Side-chain swaps in a minibinder for a biotin/lipoyl-containing protein

The target, a biotin/lipoyl-containing protein from Bacillaceae: VSTLDTATFLYGMRLGEEIEVEIEKGKTLIVKLVSIGQPLADGTRVVYFELNGQSREVIIKDENIKSSVVSKVKADPKNKEQIGATMPGTVIRVVVEKGDQVKQGDHLIITEAMKMETTVQAPFSGTIKDIYVKDGEAISTGDLLIEITK

The starting minibinder: SRERRRRRLIEIIEKLGEKILGRGEEGRIILAAIAVAIIEEEDDEEVAEEAKEYLLEYLRRAQ

A model of the two together, with the target as the first chain:
């Protein structure tokens, strides 16, 4: 019998819940759900979990989500004006707008990964040229987030 | 053996599904993510691909 409350039963595993699956005689896989990112319009979500204490993240396409989405472009590592994600996660809040002036170290985006908030900071001073993500959006390592013009 | 490795992955998928799929729509997403992570640790590409095909059919039947 599950120890989950009704809301958790309707919407899946409780965050932080560990389940044990015996995969072979004497071998148990321990799975812990850490976080599920919000769905993107293209039907993808990022799932963060642990397998036997090792953190894992997987991007899953949920074909039941029906909307149109511009495909995510990866930041060009040769273009220093393009700011890319350093880890998978979910955008909590974009704190700048197109046209804003920023200084090196200013916060641009607050993200969540593995139940921790992190920030994306401006690597140099400049003007926000374009913003490619929005609040609640799932991101993967290397995704283009913001472009800043010196 | 290759056949034993394939059967093991299939059994893992089924056991995970029994514990996860009854947990609403997110259960399918959670199962898919965990299973993919496990399958991708398999170094025999043919076994891994066959396991992914099984996972997709398993998820389809569970809708």
């Amino acid at each position: 019998v599950s120890t989950l409350d009704t809301a958790t039963f309707l919407y899946g595993m409780r965050l932080g819940e560990e389940i044990e699956v015996e995969i072979e005689k004497g071998k148990t896989l321990i799975v812990k759900l850490v976080s599920i990112g919000q769905p993107l319009a293209d039907g993808t979500r990022v799932v963060y979990f642990e397998l036997n204490g090792q953190s894992r993240e997987v991007i899953i396409k949920d074909e039941n989500i029906k909307s149109s989405v511009v495909s995510k472009v990866k930041a060009d590592p040769k273009n220093k004006e393009q700011i890319g994600a350093t880890m998978p996660g979910t955008v909590i809040r974009v704190v700048v707008e197109k046209g804003d002036q920023v200084k090196q170290g200013d916060h641009l985006i607050i993200t969540e990964a593995m139940k921790m908030e992190t920030t994306v900071q401006a690597p140099f001073s400049g003007t926000i040229k374009d913003i490619y993500v929005k609040d609640g959006e799932a991101i993967s390592t290397g995704d283009l987030l913001i472009e800043i013009t010196k | 053996s290759r056949e034993r490795r394939r059967r093991r992955l299939i059994e893992i998928i089924e056991k995970l599904g029994e514990k996860i799929l009854g947990r609403g729509e997110e259960g399918r997403i959670i199962l898919a993510a965990i299973a993919v992570a496990i399958i991708e640790e398999e170094d025999d590409e043919e076994v891994a691909e066959e396991a992914k095909e099984y996972l997709l059919e398993y998820l389809r039947r569970a809708q």

All structures and binding outcomes here are computer predictions, not measurements.

Trial 1. With I29Y + I34T + I38L applied, predicted binding is greatly enhanced. All three swaps sit in the binder's second helix. Tyr29 keeps the isoleucine's packing on target Arg45 and Ile60, extends it to Ile36, Val47 and Ile65, and hydrogen-bonds to Asp62. A ring with a polar tip seems well suited to this greasy patch with charged edges. Thr34 and Leu38 touch the target more lightly than their predecessors, and the binder shifts, so credit is hard to divide. This variant becomes the reference, the best design so far and the base for further swaps.

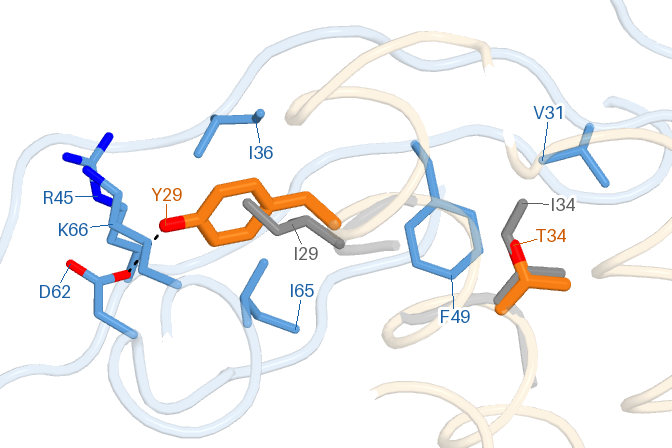
I29Y and I34T near target Val31, Ile36, Arg45 and Asp62, with old side chains gray, new ones orange and target residues blue. Dashes in these pictures mark polar contacts in a single prediction; only those that persist from model to model count as bonds in the text.

Trial 2. With E26L + I30L + A32T + V36I, the binder's predicted affinity rises. In the second helix, Leu26 replaces a glutamate that lay against hydrophobic target Leu33 and Ile36, and settles on Met13 and Leu33. Removing a charge from those surroundings plausibly helps. Thr32 packs on target Ile65, which alanine only grazed, while the binder's Leu30 and Ile36 keep their predecessors' partners. All four swaps carry forward into the new reference.

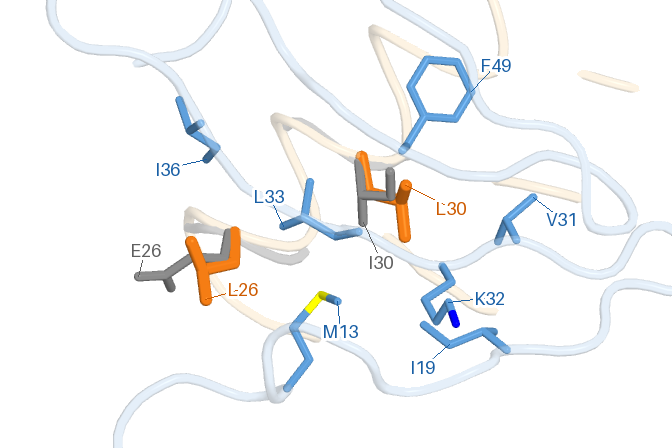
I30L and E26L beside target Met13, Val31, Leu33 and Phe49.

Trial 3. Predicted affinity for the target after R8M + E11D + K15P + R28Y: reduced. In the first helix, Met8 gives up arginine's salt bridge to target Glu24, and Asp11 only brushes target Ile23. Pro15 still packs on Ile23, but a proline in mid-helix probably strains the backbone. In the second helix, Tyr28 loses arginine's packing and backbone hydrogen bond with target Ile65, and the binder's Tyr29 and Thr32 lose that partner too. The reference stays.

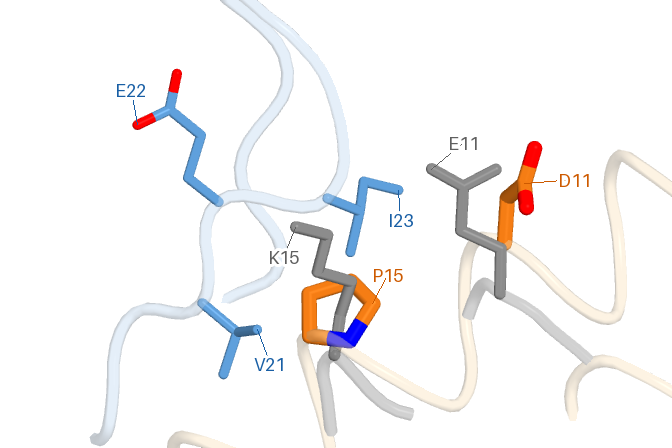
K15P and E11D alongside target Val21, Glu22 and Ile23.

Trial 4. With Y29V + A33E + L59A applied, binding is expected to be sharply reduced. The variant finds no reliable placement, so only the old contacts offer clues. Valine lacks Tyr29's reach and hydroxyl, and Glu33 would push a charge into the spot where alanine meets target Val47 and Phe49. Leu59, in the third helix, only skims target Asn64 in the reference. None of the swaps is kept.

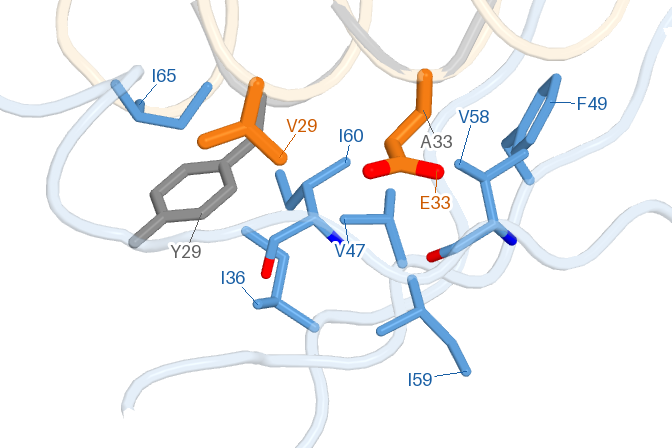
Y29V and A33E laid onto the earlier design's pose, near target Ile36, Val47 and Phe49.

Trial 5. With R8H + E25N + L30M, the modelled affinity falls. His8 trades the salt bridge to target Glu24 for a hydrogen bond and packing. Asn25 gains hydrogen bonds to target Asp135, where glutamate had no steady partner. Met30 picks up target Lys32 but loses Phe49. The weaker charge pairing or lost aromatic contact may outweigh the additions, and the reference stands.

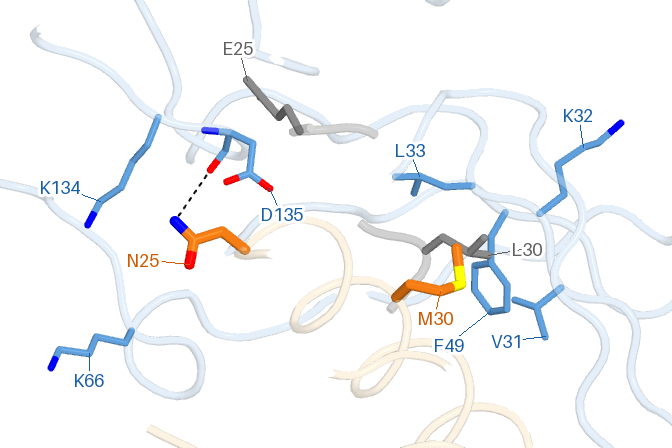
L30M and E25N with target Val31, Leu33, Phe49 and Asp135.

Trial 6. Predicted affinity after I10L + R23K + L26N: reduced. Binder position 10 has no steady target contact before or after. Lys23, late in the first helix, keeps the salt bridge to target Glu17 but loses touch with Gly12. Asn26 meets target Met13 and Leu33 just as leucine does, yet a polar amide is probably a poorer match for them. The swaps are dropped.

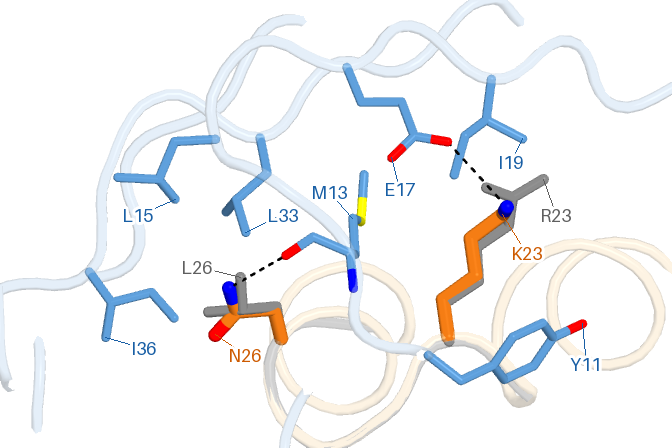
R23K and L26N, with the old binder laid onto the new pose, near target Met13, Glu17 and Leu33.

Trial 7. With T34Y applied, predicted binding is severely reduced. This lone swap leaves the binder without a dependable docking position. Thr34 rests against Val31 on a target strand, and there is probably too little room there for a tyrosine ring. The reference keeps its threonine.

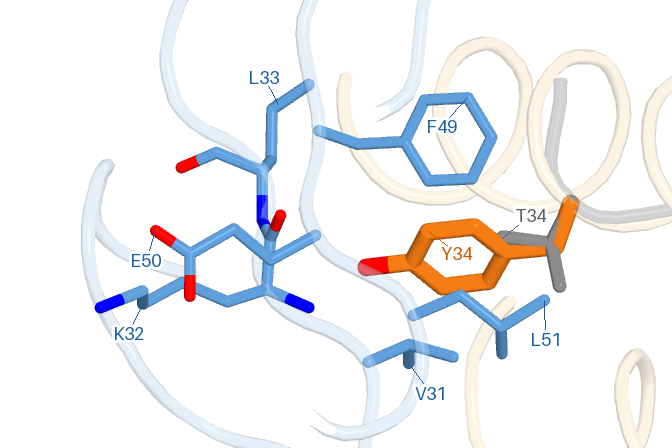
T34Y laid onto the earlier design's pose, by target Val31, Phe49 and Leu51.

Trial 8. With Y29M + T34M + L38F, the computed affinity falls steeply. Met29 holds on to target Ile36, Arg45 and Ile60 but loses Val47, Ile65 and the hydrogen bond to Asp62. Met34 spreads from target Val31 to Phe49 and Leu51, while Phe38 trades Leu51 for Leu29. The binder shifts, perhaps nudged by the added bulk, and its Thr32 comes off target Ile65. The reference is unchanged.

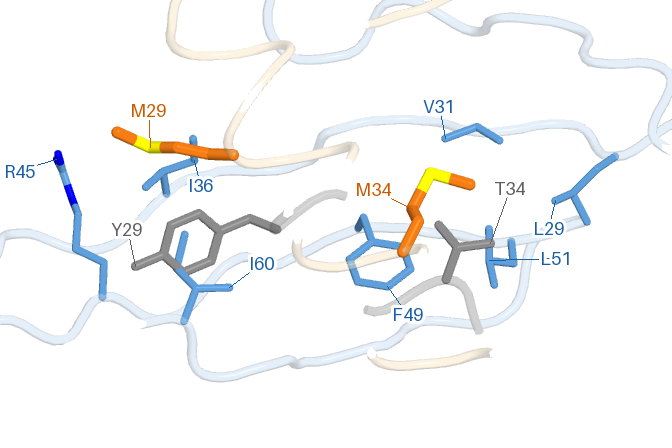
Y29M and T34M among target Val31, Ile36, Arg45 and Phe49.

Trial 9. Predicted affinity for the target after R23M: about the same. Met23 forfeits the salt bridge to target Glu17, but still packs on Met13 and Ile19 and gains a backbone-to-backbone hydrogen bond with Met13. The charge therefore looks dispensable, at least with these contacts in place. With no clear gain, Arg23 stays.

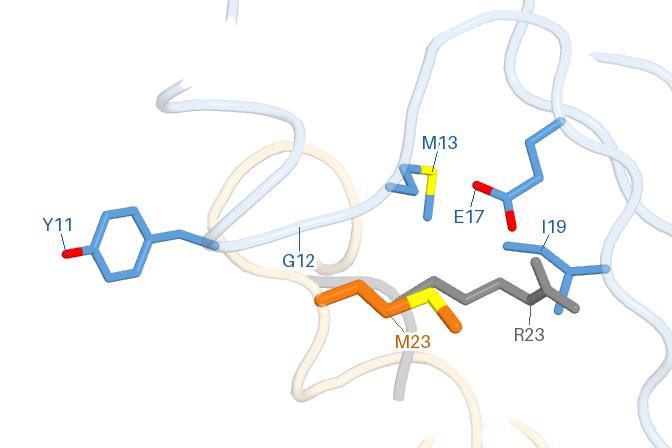
R23M next to target Met13, Glu17 and Ile19.

Trial 10. With R23K applied, binding is predicted to be roughly maintained. Lysine preserves both the salt bridge to target Glu17 and the packing on Met13 and Ile19. Arginine, methionine and lysine share a long, flexible stem, which may be what this spot needs. The swap is not adopted, but it points to the other swaps in trial 6, most plausibly L26N, as the cause of that decline.

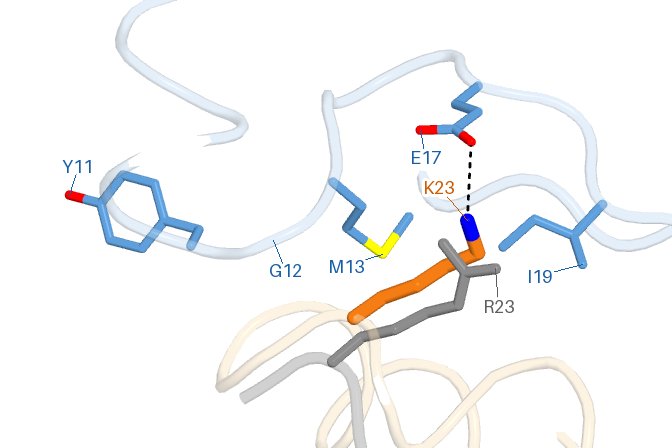
R23K next to target Gly12, Met13, Glu17 and Ile19.

Trial 11. With A62V, the predicted affinity stays about where it was. Position 62 lies in the binder's tail, where neither alanine nor valine steadily touches the target, so the extra carbons have little to work with. The reference keeps alanine.

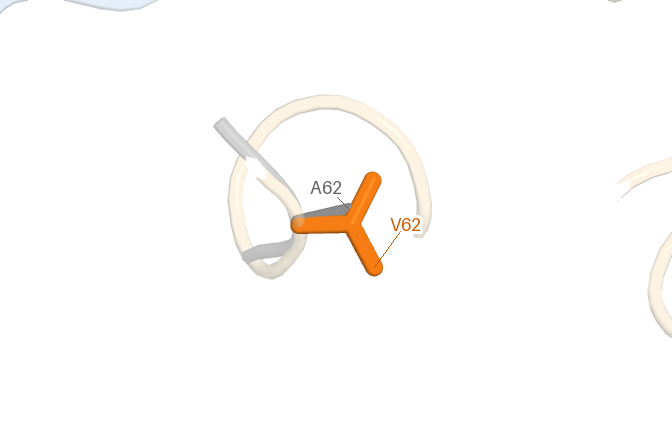
A62V, with the old binder laid onto the new pose and no target residue close enough to draw.

Trial 12. Predicted affinity after I20Y + Y29M + A33W + I36M: greatly reduced. No trustworthy complex emerges. In the reference, binder Ile20 lies on target Ile19 and Val21, binder Ala33 on Val47 and Phe49, and binder Ile36 on Val58. Tryptophan likely overfills alanine's small space, and Met29 again removes the tyrosine's hydroxyl, though no single swap can be blamed. All four are discarded.

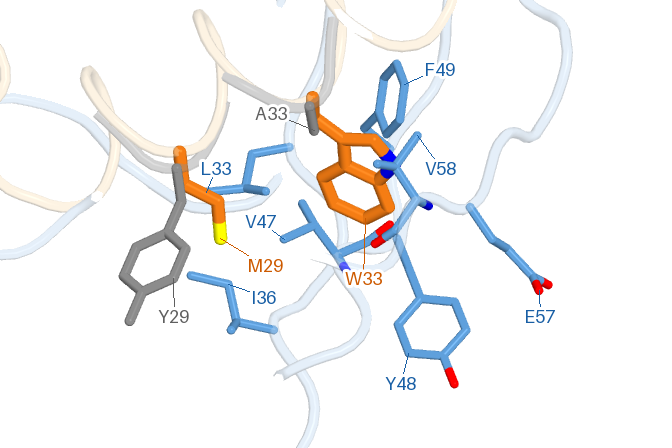
Y29M and A33W laid onto the earlier design's pose, near target Ile36, Val47 and Phe49.

Trial 13. With G22P applied, predicted binding is enhanced. Gly22, near the end of the first helix, has no steady target contact, and proline only grazes target Leu10. Elsewhere, binder Leu26 gains packing on target Ile92, and Tyr29 adds a hydrogen bond to target Arg45. Both contacts also appear in trial 5, so they are not a full explanation. Proline may stiffen the approach to the turn and help position the second helix. This becomes the reference.

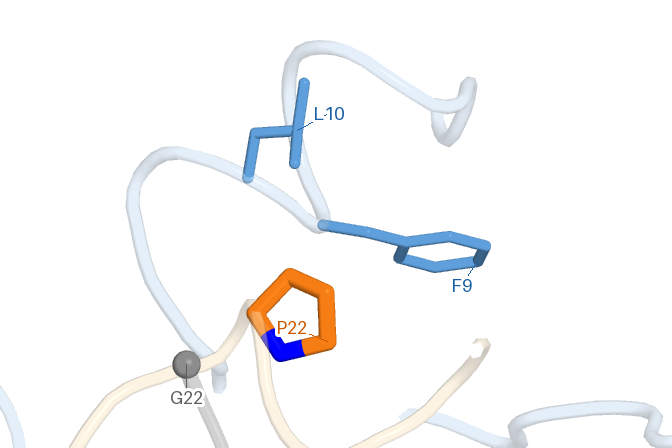
G22P near target Phe9 and Leu10.

Trial 14. With I20V + L26F + Y29G + Q63D, the modelled affinity drops sharply. The binder has no convincing placement. Glycine erases Tyr29's packing and its hydrogen bonds to target Arg45 and Asp62, and also tends to loosen a helix. Phe26 may crowd the space leucine fills between target Met13, Leu33 and Ile92. Binder Ile20 and Gln63 touch only lightly in the reference, making their swaps less likely culprits. Nothing carries forward.

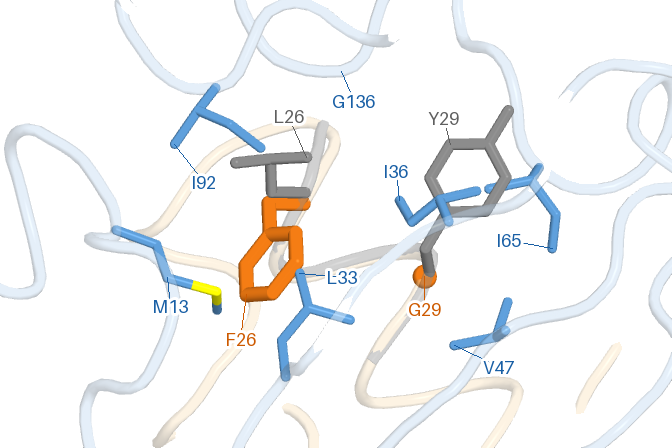
L26F and Y29G laid onto the earlier design's pose, among target Met13, Leu33, Ile36 and Ile92.

Trial 15. Predicted affinity for the target after K15R + E25Q + R28K + L38A: reduced. Arg15 adds a hydrogen bond to the backbone of target Glu22, and Gln25 moves from target Asp135 to Gly136. Lys28 still packs on target Ile65 but lacks arginine's hydrogen bond to its backbone, while Ala38 loses leucine's light touch on target Leu29 and Leu51. These losses may outweigh the new bond, and the reference holds.

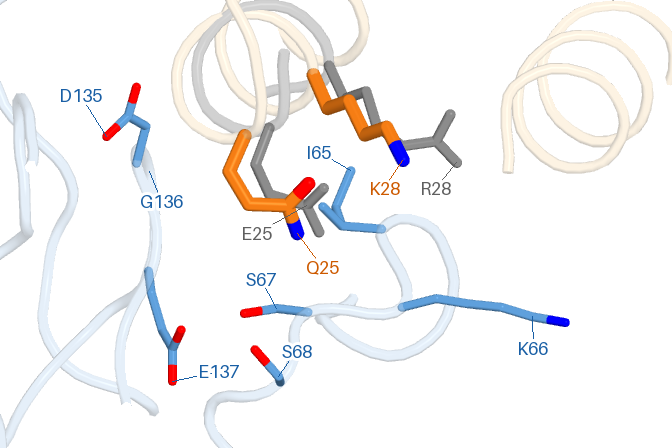
E25Q and R28K near target Ile65, Asp135 and Gly136.

Trial 16. With L59A applied, binding is expected to be reduced. Leu59 only brushes target Asn64 and Ile65, and alanine makes no steady contact. Binder Leu26 also loses target Ile92, and Tyr29 loses its hydrogen bond to target Arg45, suggesting that this third-helix leucine supports the interface indirectly. Leu59 stays.

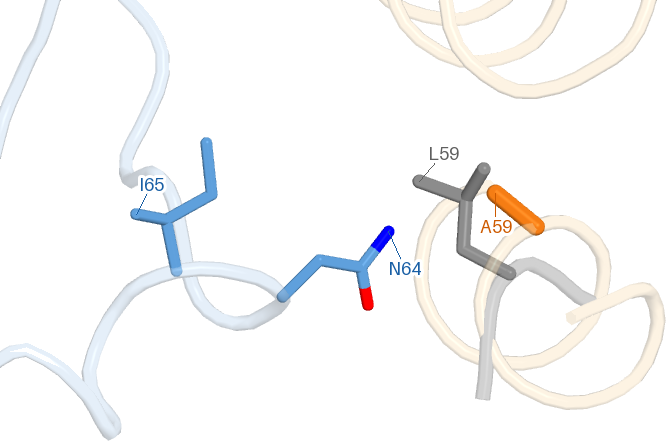
L59A beside target Asn64 and Ile65.

The best design overall comes from trial 13. It carries G22P + E26L + I29Y + I30L + A32T + I34T + V36I + I38L and is predicted to bind far better than the start, with a confidently modelled interface.

Its sequence: SRERRRRRLIEIIEKLGEKILPRGELGRYLLTATAIALIEEEDDEEVAEEAKEYLLEYLRRAQ

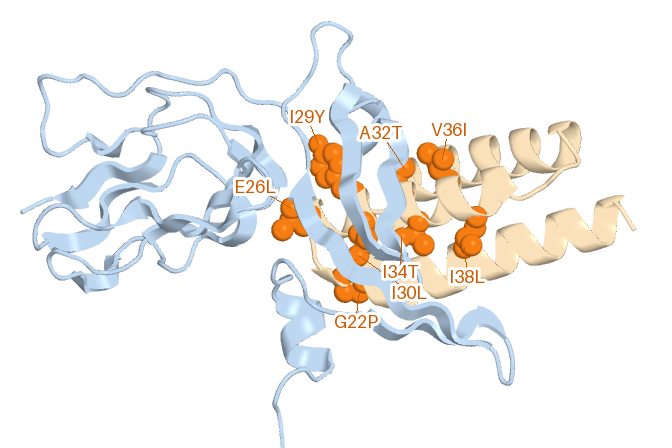
The whole final complex, with the target pale blue, the binder pale orange and side chains that differ from the start as orange spheres.

The predictions favor a binder whose second helix lays well-fitted, mostly hydrophobic side chains across the target's strands. At binder position 29 they favor tyrosine, packing on target Ile36, Val47 and Ile65 and hydrogen-bonding to Arg45 and Asp62. Every variant that replaces it fares far worse, though always alongside other swaps. They also favor leucines at 26 and 30 against target Met13 and Leu33, threonine at 32 by Ile65, and compact residues at 33 and 34 facing Val47, Phe49 and Val31.

Around that core, the favored binder has Arg8 paired with target Glu24, Arg28 bonded to the backbone of target Ile65, proline at 22 and leucine at 59. Position 23 accepts any of the three long side chains tried. The predictions argue against tyrosine at 34 and, less directly, against charge or bulk at 33, a polar residue at 26 and proline in the middle of the first helix.